Mutating a minibinder against a putative secreted protein from Cytophagales

The starting design is a 94-residue minibinder that rests helices and strands against its target, a putative secreted protein (Por secretion system target) from Cytophagales.

Target: MKQFLLIGMIAMLWLGGSTTARACSCMDGGAFLTIAEKAAWTPGTLMVRAEVRDHEAHGMDVKVLEVLNGSEEKSVIRVWGDPGFMCRLYTNGFKKGDKLVLILHRIDNAYYEDERNGDYSLNGCGTYVLREDKSITGRITASDKEMSSRQFYRELERILDKNRPDMARVYPSPVVDKLLTVKVPALRQPTILAQIITTTGQTLQTRELESGKQHEWDVSTLAQGIYIIRFRTEHQTYTRRFVKQ

Starting design: MVEEIKVSLDGEKGALLAARVDPDRKLNERELREIFEELERRNPEALNVSVDGKELYEIFQRQYPDAEYESTFNYRGKTVLVYREGDILYFLIV

Structure prediction before any mutation:
């Protein structure tokens, strides 16, 4: 509940007391693509295209339309905003049906009201959300407030690819010929498991790839479409998307 | 009552702070932040590290390979990554 005027009046009545710690006091983390650059390598983050669903308390449910970075298998996730005293964005400014691009932080140590581990929070100390309609709008960069979806996602993927540490790179997308390149970083383990799966999770091909090497993967048998490579290491599972033409 | 553990990260002072905790006690974000704030108070140069945050993260992963990611919170424009190894909490400032 936004009772800033009421809160301000209460604070004025107590001017002789210490009223410091309750206001959000954080530095601006920057525009969306600046935040995305850090999110690419920061554990516990999720980047999604999403559609706003129902609101409850200081949170909202969103339907996950696409995972852009990180891992999430649920089709609907809970995004918690500011209850009035946290460094989060309020969620009540988003309406059911709004389409958003979100950078979210997973809640692993829930302590407040109905928040639960596995839910997400929407940071307010920078631009962690953009709107998507016919174009992408919001503080995309320091100077850009609108981009075409094509330009935005091309730039986003470039940033994510450049900044993901210890994660395999997959290119080209789209694959026009038969060979998909998979570049595996030098890891402490000798190999990683890689699976080409459909968007519905059906495994089509599986390979074990040597750490620290570049691999050519023959995908000539795949029909035209969107595919996912799921990578599994000793400590994590993550995905990369590619298009076969 | 915060029991500080002196640590370093490849010669960087203050980028990594640590405390001993009860290994069986799960701490919520408020508790984690309170521990971090006390450590930061004792180490006032912690937020002035000039090394790139991604580089610090990669060094930490190599130097403390058995530490397990626990959570993240924001603090004064920095990202604080919390890791746990047994009875030690690490706070990596990136």
């Amino acid at each position: 509940m936004k009772q800033f005027l009421l809160i301000g009046m209460i604070a004025m009545l107590w001017l002789g007391g210490s009223t410091t710690a309750r206001a959000c006091s954080c530095m601006d983390g920057g525009a969306f693509l600046t935040i995305a650059e850090k999110a690419a390598w920061t554990p516990g983050t999720l980047m999604v295209r999403a559609e706003v669903r129902d609101h409850e308390a200081h949170g909202m449910d969103v339907k996950v339309l696409e995972v852009l970075n990180g891992s999430e298998e649920k089709s609907v996730i809970r995004v918690w905003g500011d209850p009035g005293f946290m460094c989060r964005l309020y969620t009540n400014g988003f309406k059911k049906g709004d389409k958003l691009v979100l950078i979210l932080h997973r809640i692993d140590n829930a302590y407040y009201e109905d928040e639960r581990n596995g839910d997400y929070s929407l940071n307010g100390c920078g631009t962690y959300v953009l709107r998507e309609d016919k174009s992408i709008t919001g503080r995309i960069t320091a100077s850009d407030k609108e981009m075409s979806s094509r330009q935005f996602y091309r730039e986003l993927e470039r940033i994510l690819d450049k900044n993901r540490p210890d994660m395999a790179r997959v290119y080209p997308s789209p694959v026009v010929d038969k060979l998909l390149t998979v570049k595996v970083p030098a890891l402490r383990q000798p190999t990683i498991l890689a699976q080409i799966i459909t968007t519905t999770g059906q495994t089509l091909q599986t390979r074990e790839l040597e750490s620290g090497k570049q691999h050519e993967w023959d995908v000539s048998t795949l029909a035209q479409g969107i595919y996912i490579i799921r990578f599994r290491t000793e400590h994590q599972t993550y995905t990369r998307r590619f298009v076969k033409q | 009552m915060v029991e500080e553990i002196k640590v370093s990260l490849d010669g960087e002072k203050g980028a990594l702070l640590a405390a001993r905790v009860d290994p069986d006690r799960k701490l919520n974000e408020r508790e984690l932040r309170e521990i971090f704030e006390e450590l930061e108070r004792r180490n006032p140069e912690a937020l002035n590290v000039s090394v790139d945050g991604k580089e610090l993260y990669e060094i930490f992963q190599r130097q403390y390979p058995d530490a397990e990611y626990e959570s993240t919170f924001n603090y004064r424009g920095k990202t604080v990554l919390v890791y746990r190894e047994g009875d030690i909490l690490y706070f990596l400032i990136v």

The binder's Lys54, Tyr57 and Val94 pack against target Trp41, while its Tyr57, Tyr69 and Leu81 cover target Pro43. Binder residues Leu27 to Arg30 meet the target loop bearing Asn109 and Tyr111. All structures and outcomes here are computed predictions, not measurements. Each mutant is made from the running best, initially this design, and every mutated residue is the binder's.

Q: What happens with phenylalanine in place of Leu32, in the first helix, and glycine in place of the terminal Val94?

A: Predicted binding is reduced. Phe32 packs against target Asn109, which leucine only grazes, but glycine gives up valine's contact with target Trp41. Binder Glu29 also loses its backbone hydrogen bond to Asn109. These losses may outweigh the new packing.

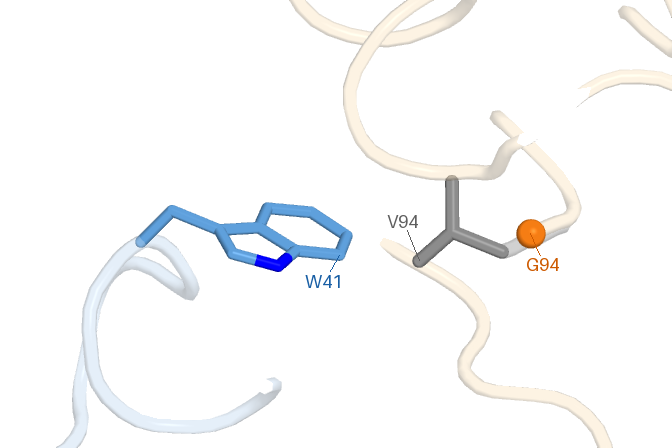
Glycine in place of Val94 near target Trp41, with the old side chain gray, the new residue orange and the target blue. Here and below, any dashes link polar atoms that lie close in one sampled model; the text goes by what most predictions agree on, which may be fewer bonds.

Q: What about alanine in place of Lys26 and phenylalanine in place of Asn28, both in a loop?

A: The calculation strongly disfavors this mutant and cannot place it reliably. Lys26 has no stable target contact, whereas Asn28 lies against target Tyr111, making the bulky phenylalanine the likelier cause.

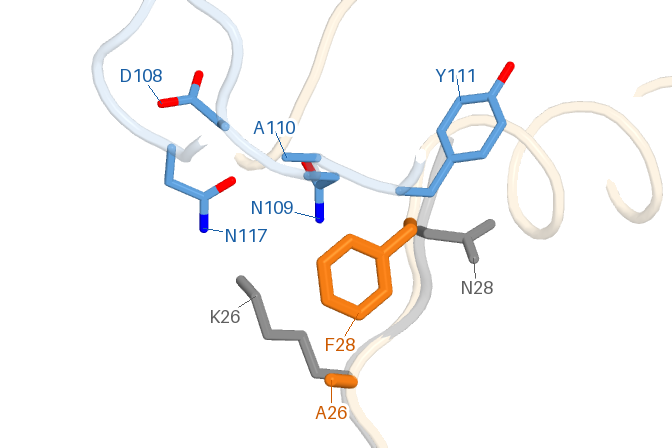
Alanine in place of Lys26 and phenylalanine in place of Asn28, overlaid on the earlier pose near target Asn109 and Tyr111.

Q: How does asparagine in place of loop residue Gly77 fare with alanine in place of Leu81, in the third strand?

A: The predicted effect is strongly negative, and the binding position becomes uncertain. Gly77 only brushes target Met27 and Lys38. Leu81 covers target Pro43, and alanine may be too short to do so.

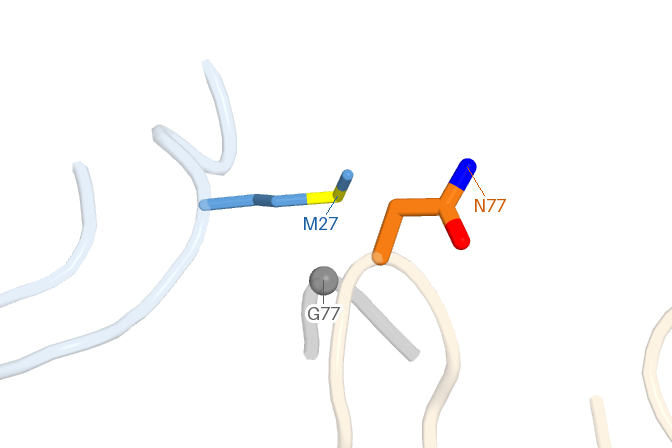
Asparagine in place of Gly77, near target Met27.

Q: What follows from alanine in place of Asn74, in the second strand, and lysine in place of loop residue Arg76?

A: Predicted binding is essentially unchanged, and the mutations are not kept. Position 74 still skims target Asn123, though no longer Tyr128, and position 76 still skims target Met27. Binder Tyr69 stops packing against target Gly44, and binder Thr79 loses its hydrogen bond to target Lys38, apparently at little cost.

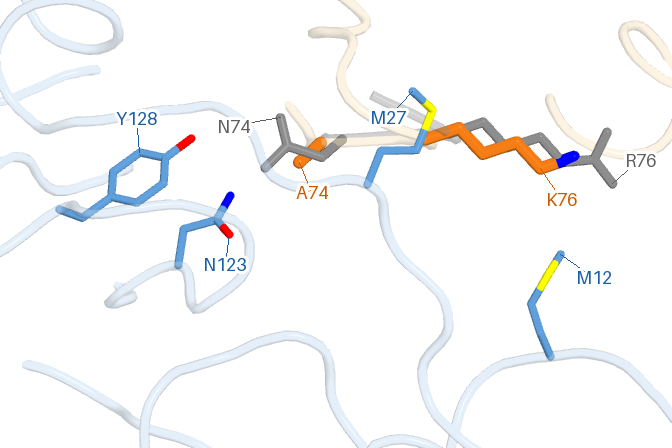
Alanine in place of Asn74 and lysine in place of Arg76, with target Met27, Asn123 and Tyr128.

Q: What does phenylalanine in place of Asn28 do alongside arginine in place of Leu81?

A: The pair is predicted to weaken binding greatly, and no dependable complex emerges. The original residues touch target Tyr111 and Pro43, respectively. A charged arginine plausibly suits the nonpolar proline poorly, but either mutation could be responsible.

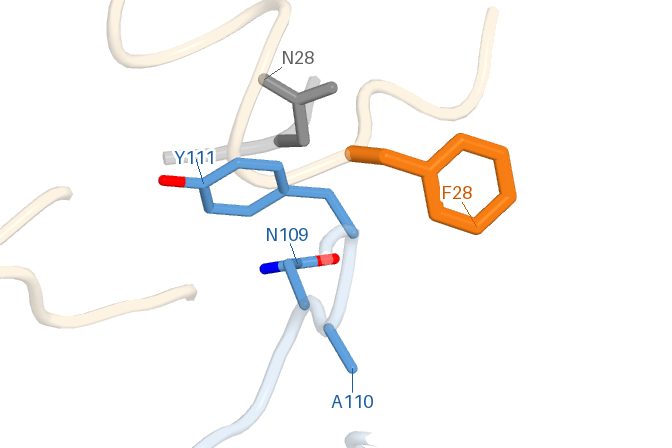
Phenylalanine in place of Asn28, beside target Asn109, Ala110 and Tyr111.

Q: And isoleucine in place of Leu32 with tyrosine in place of Leu81?

A: Predicted binding is sharply reduced, leaving the new contacts unknown. Leu32 hardly reaches target Asn109, so suspicion falls on position 81, where a rigid ring may fit target Pro43 less well than leucine.

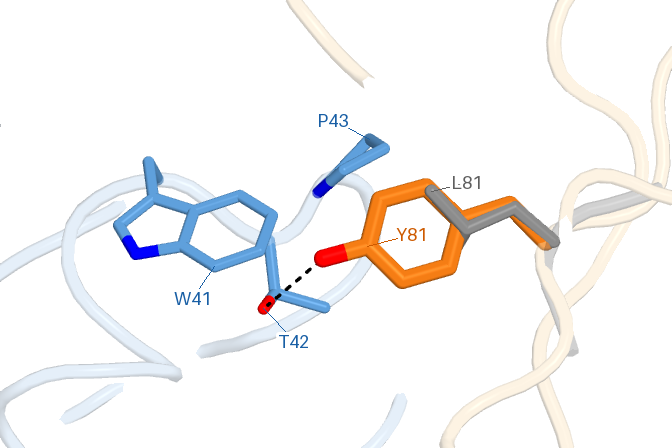
Tyrosine in place of Leu81, with target Trp41, Thr42 and Pro43.

Q: What comes of histidine in place of Leu81 and leucine in place of Val94?

A: This mutant is heavily disfavored, with no trustworthy placement. The packing against target Pro43 and Trp41 may depend on shape as well as hydrophobicity, although the two mutations cannot be separated.

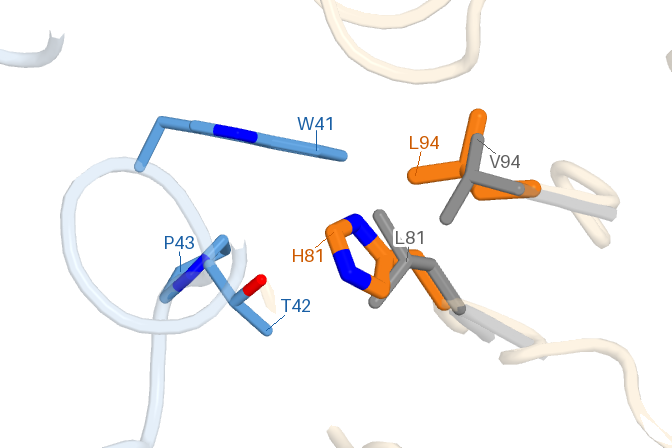
Histidine in place of Leu81 and leucine in place of Val94, near target Trp41 and Pro43.

Q: How about asparagine in place of Thr72, in the second strand, and aspartate in place of Val94?

A: They are predicted to impair binding severely, and the binder's position is unresolved. Thr72 originally rests on target His105, and Val94 on target Trp41. Burying aspartate's charge against that ring would probably be costly.

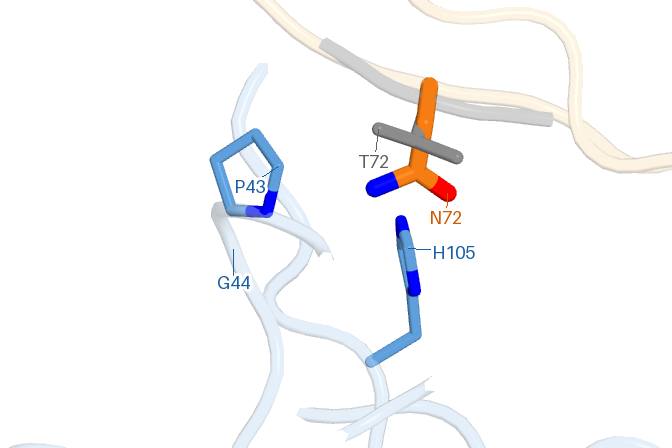
Asparagine in place of Thr72, overlaid on the earlier pose near target Pro43, Gly44 and His105.

Q: What happens with threonine in place of Leu32 and asparagine in place of Tyr69, in the second strand?

A: The predicted effect is negative. Asn69 still touches target Pro43 but lacks tyrosine's hydrogen bond to its backbone and the packing against target Gly44, presumably because it is shorter. Thr32 makes no lasting contact. Elsewhere, hydrogen bonds to target Asn109 and Lys38 disappear, and new ones to target Lys162 and Arg169 apparently do not compensate.

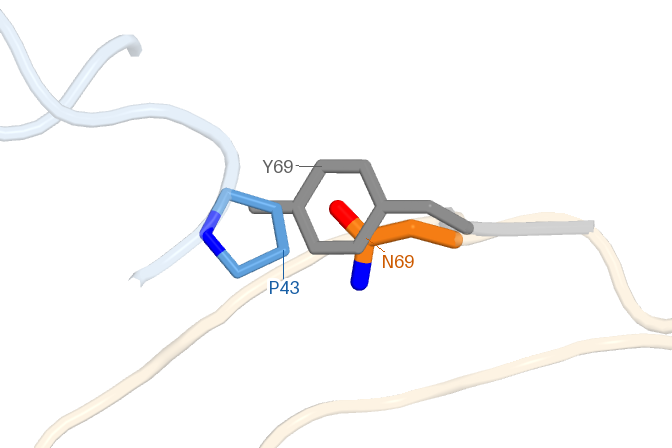
Asparagine in place of Tyr69 beside target Pro43, with the old binder overlaid on the new pose.

Q: What does isoleucine in place of Lys54, in the second helix, do with alanine in place of Asn74?

A: The combination is predicted to weaken binding. Isoleucine keeps the contact with target Trp41 but loses both the packing against target Asn163 and the hydrogen bond to its backbone. Binder Ser71 loses its bond to target Asn109 too. Since Ala74 also appears in a neutral mutant, losing lysine's reach and polar tip is the likelier cause.

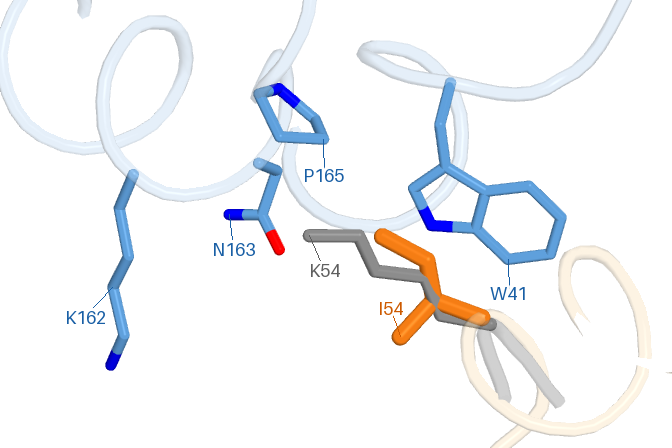
Isoleucine in place of Lys54, near target Trp41 and Asn163.

Q: What about arginine in place of Lys54 and glutamine in place of Tyr57, in the same helix?

A: Predicted binding falls steeply, and no convincing arrangement is found. Arginine preserves lysine's charge, while glutamine removes a ring spanning target Trp41 and Pro43. That loss may matter more, though arginine's bulk could contribute.

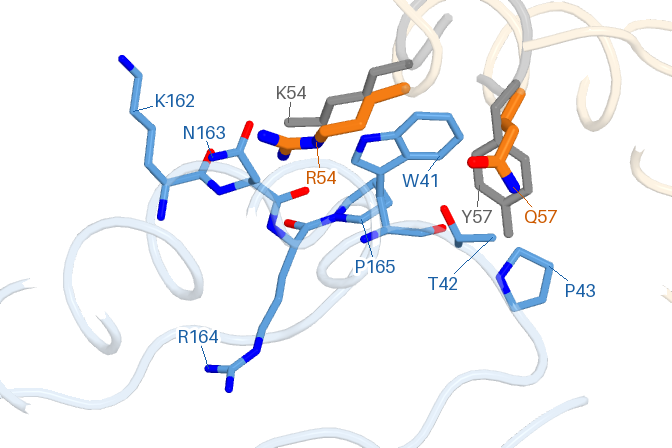
Arginine in place of Lys54 and glutamine in place of Tyr57, overlaid on the earlier pose near target Trp41, Pro43 and Asn163.

Q: How does isoleucine in place of Thr79, in the third strand, fare with aspartate in place of Val94?

A: The calculation strongly disfavors the pair and leaves its placement in doubt. Isoleucine cannot make threonine's hydrogen bond to target Lys38, but a neutral mutant also lacks that bond. This points toward the charge introduced beside target Trp41.

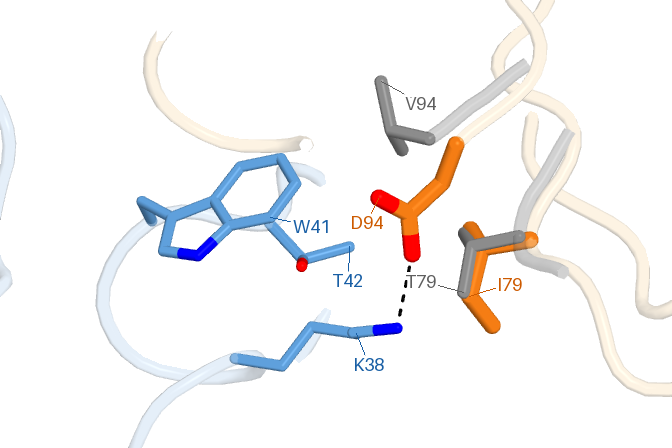
Isoleucine in place of Thr79 and aspartate in place of Val94, near target Lys38 and Trp41.

Q: What follows from tyrosine in place of Lys26 and glutamate in place of Gly77?

A: These loop mutations are predicted to impair binding. Tyr26 gains glancing contacts around target Asn109, and Glu77, like glycine, only brushes target Met27 and Lys38. The contacts do not explain the decline.

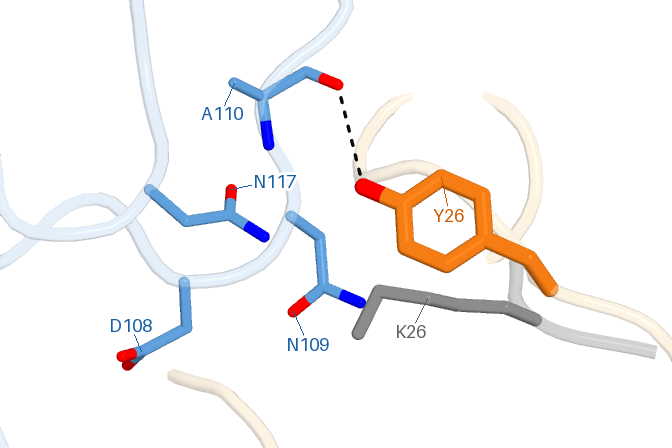
Tyrosine in place of Lys26, with target Asp108, Asn109, Ala110 and Asn117.

Q: And glutamate in place of Pro65 with tyrosine in place of Arg76, both in loops?

A: Predicted binding stays about level, so the starting design remains the running best. Glu65 newly grazes target Arg169 and Tyr171, while Tyr76 skims target Ser25 and Cys26 as well as Met27. Such light touches seem to add little.

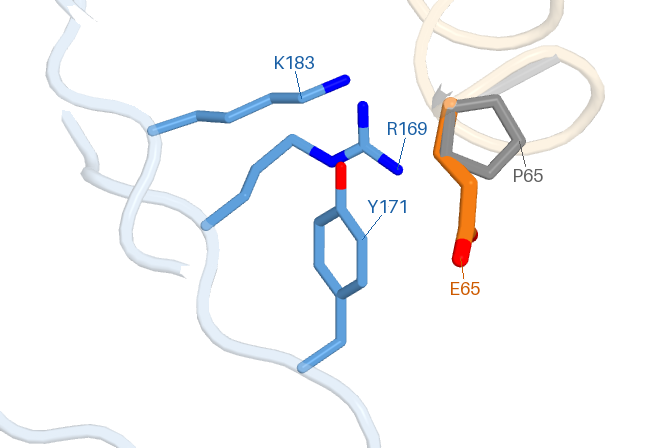
Glutamate in place of Pro65 near target Arg169 and Tyr171, with the old binder overlaid on the new pose.

Q: What comes of tyrosine in place of Leu32 and isoleucine in place of Glu70, in the second strand?

A: Predicted binding is improved, and this mutant becomes the running best. Both old residues scarcely reach target Asn109. Now Tyr32 packs against it and the backbone of Ile70 hydrogen-bonds to it, although binder Leu27 loses its own bond there. The ring may offer the amide a broad surface, and isoleucine may steady the strand, but neither mutation earns the credit alone.

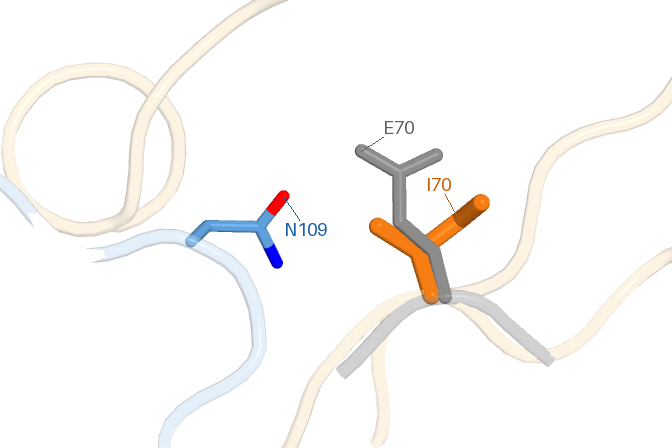
Isoleucine in place of Glu70 beside target Asn109, with the old binder overlaid on the new pose.

Q: What happens with valine in place of loop residue Ala15 and arginine in place of Thr72?

A: The predicted effect is positive, and both mutations are kept. In the running best, Thr72 hydrogen-bonds to the backbone of target Pro43. Arginine retains that bond, adds one to target Thr42 and lies against target Gly44 and His105. Binder Lys54 gains a bond to target Asn163 and binder Leu81 meets Thr42, while binder Thr79 releases target Lys38. Position 15 has no stable target contact either way, so arginine's reach is the likelier, though unproven, explanation.

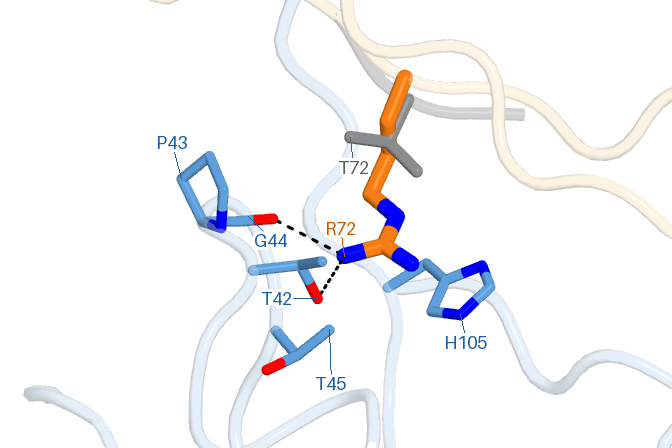
Arginine in place of Thr72, with target Thr42, Pro43, Gly44 and His105.

The overall best design carries Val15, Tyr32, Ile70 and Arg72. Its predicted binding is far better than the starting design's, and its interface is modelled with confidence.

Final design: MVEEIKVSLDGEKGVLLAARVDPDRKLNEREYREIFEELERRNPEALNVSVDGKELYEIFQRQYPDAEYISRFNYRGKTVLVYREGDILYFLIV

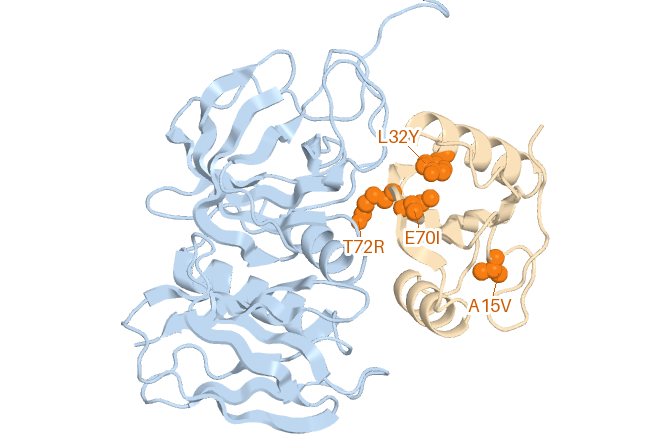
The final complex, with the target pale blue, the binder pale orange and side chains that differ from the start as orange spheres.

The predictions favor a binder that covers target Trp41 and Pro43 with aromatic side chains at positions 57 and 69, leucine at 81 and valine at 94. Long side chains with hydrogen-bonding tips appear to suit position 54, where lysine reaches target Asn163, and position 72, where arginine reaches target Thr42. At the target's Asn109 and Tyr111 loop, the favored binder keeps Asn28, Glu29, Arg30 and Ser71 and pairs Tyr32 with Ile70.

With the caution that every mutation is tested in a pair, the predictions argue against phenylalanine at 28, isoleucine at 54, smaller polar residues at 57 or 69, and changes of size or charge at 81 and 94.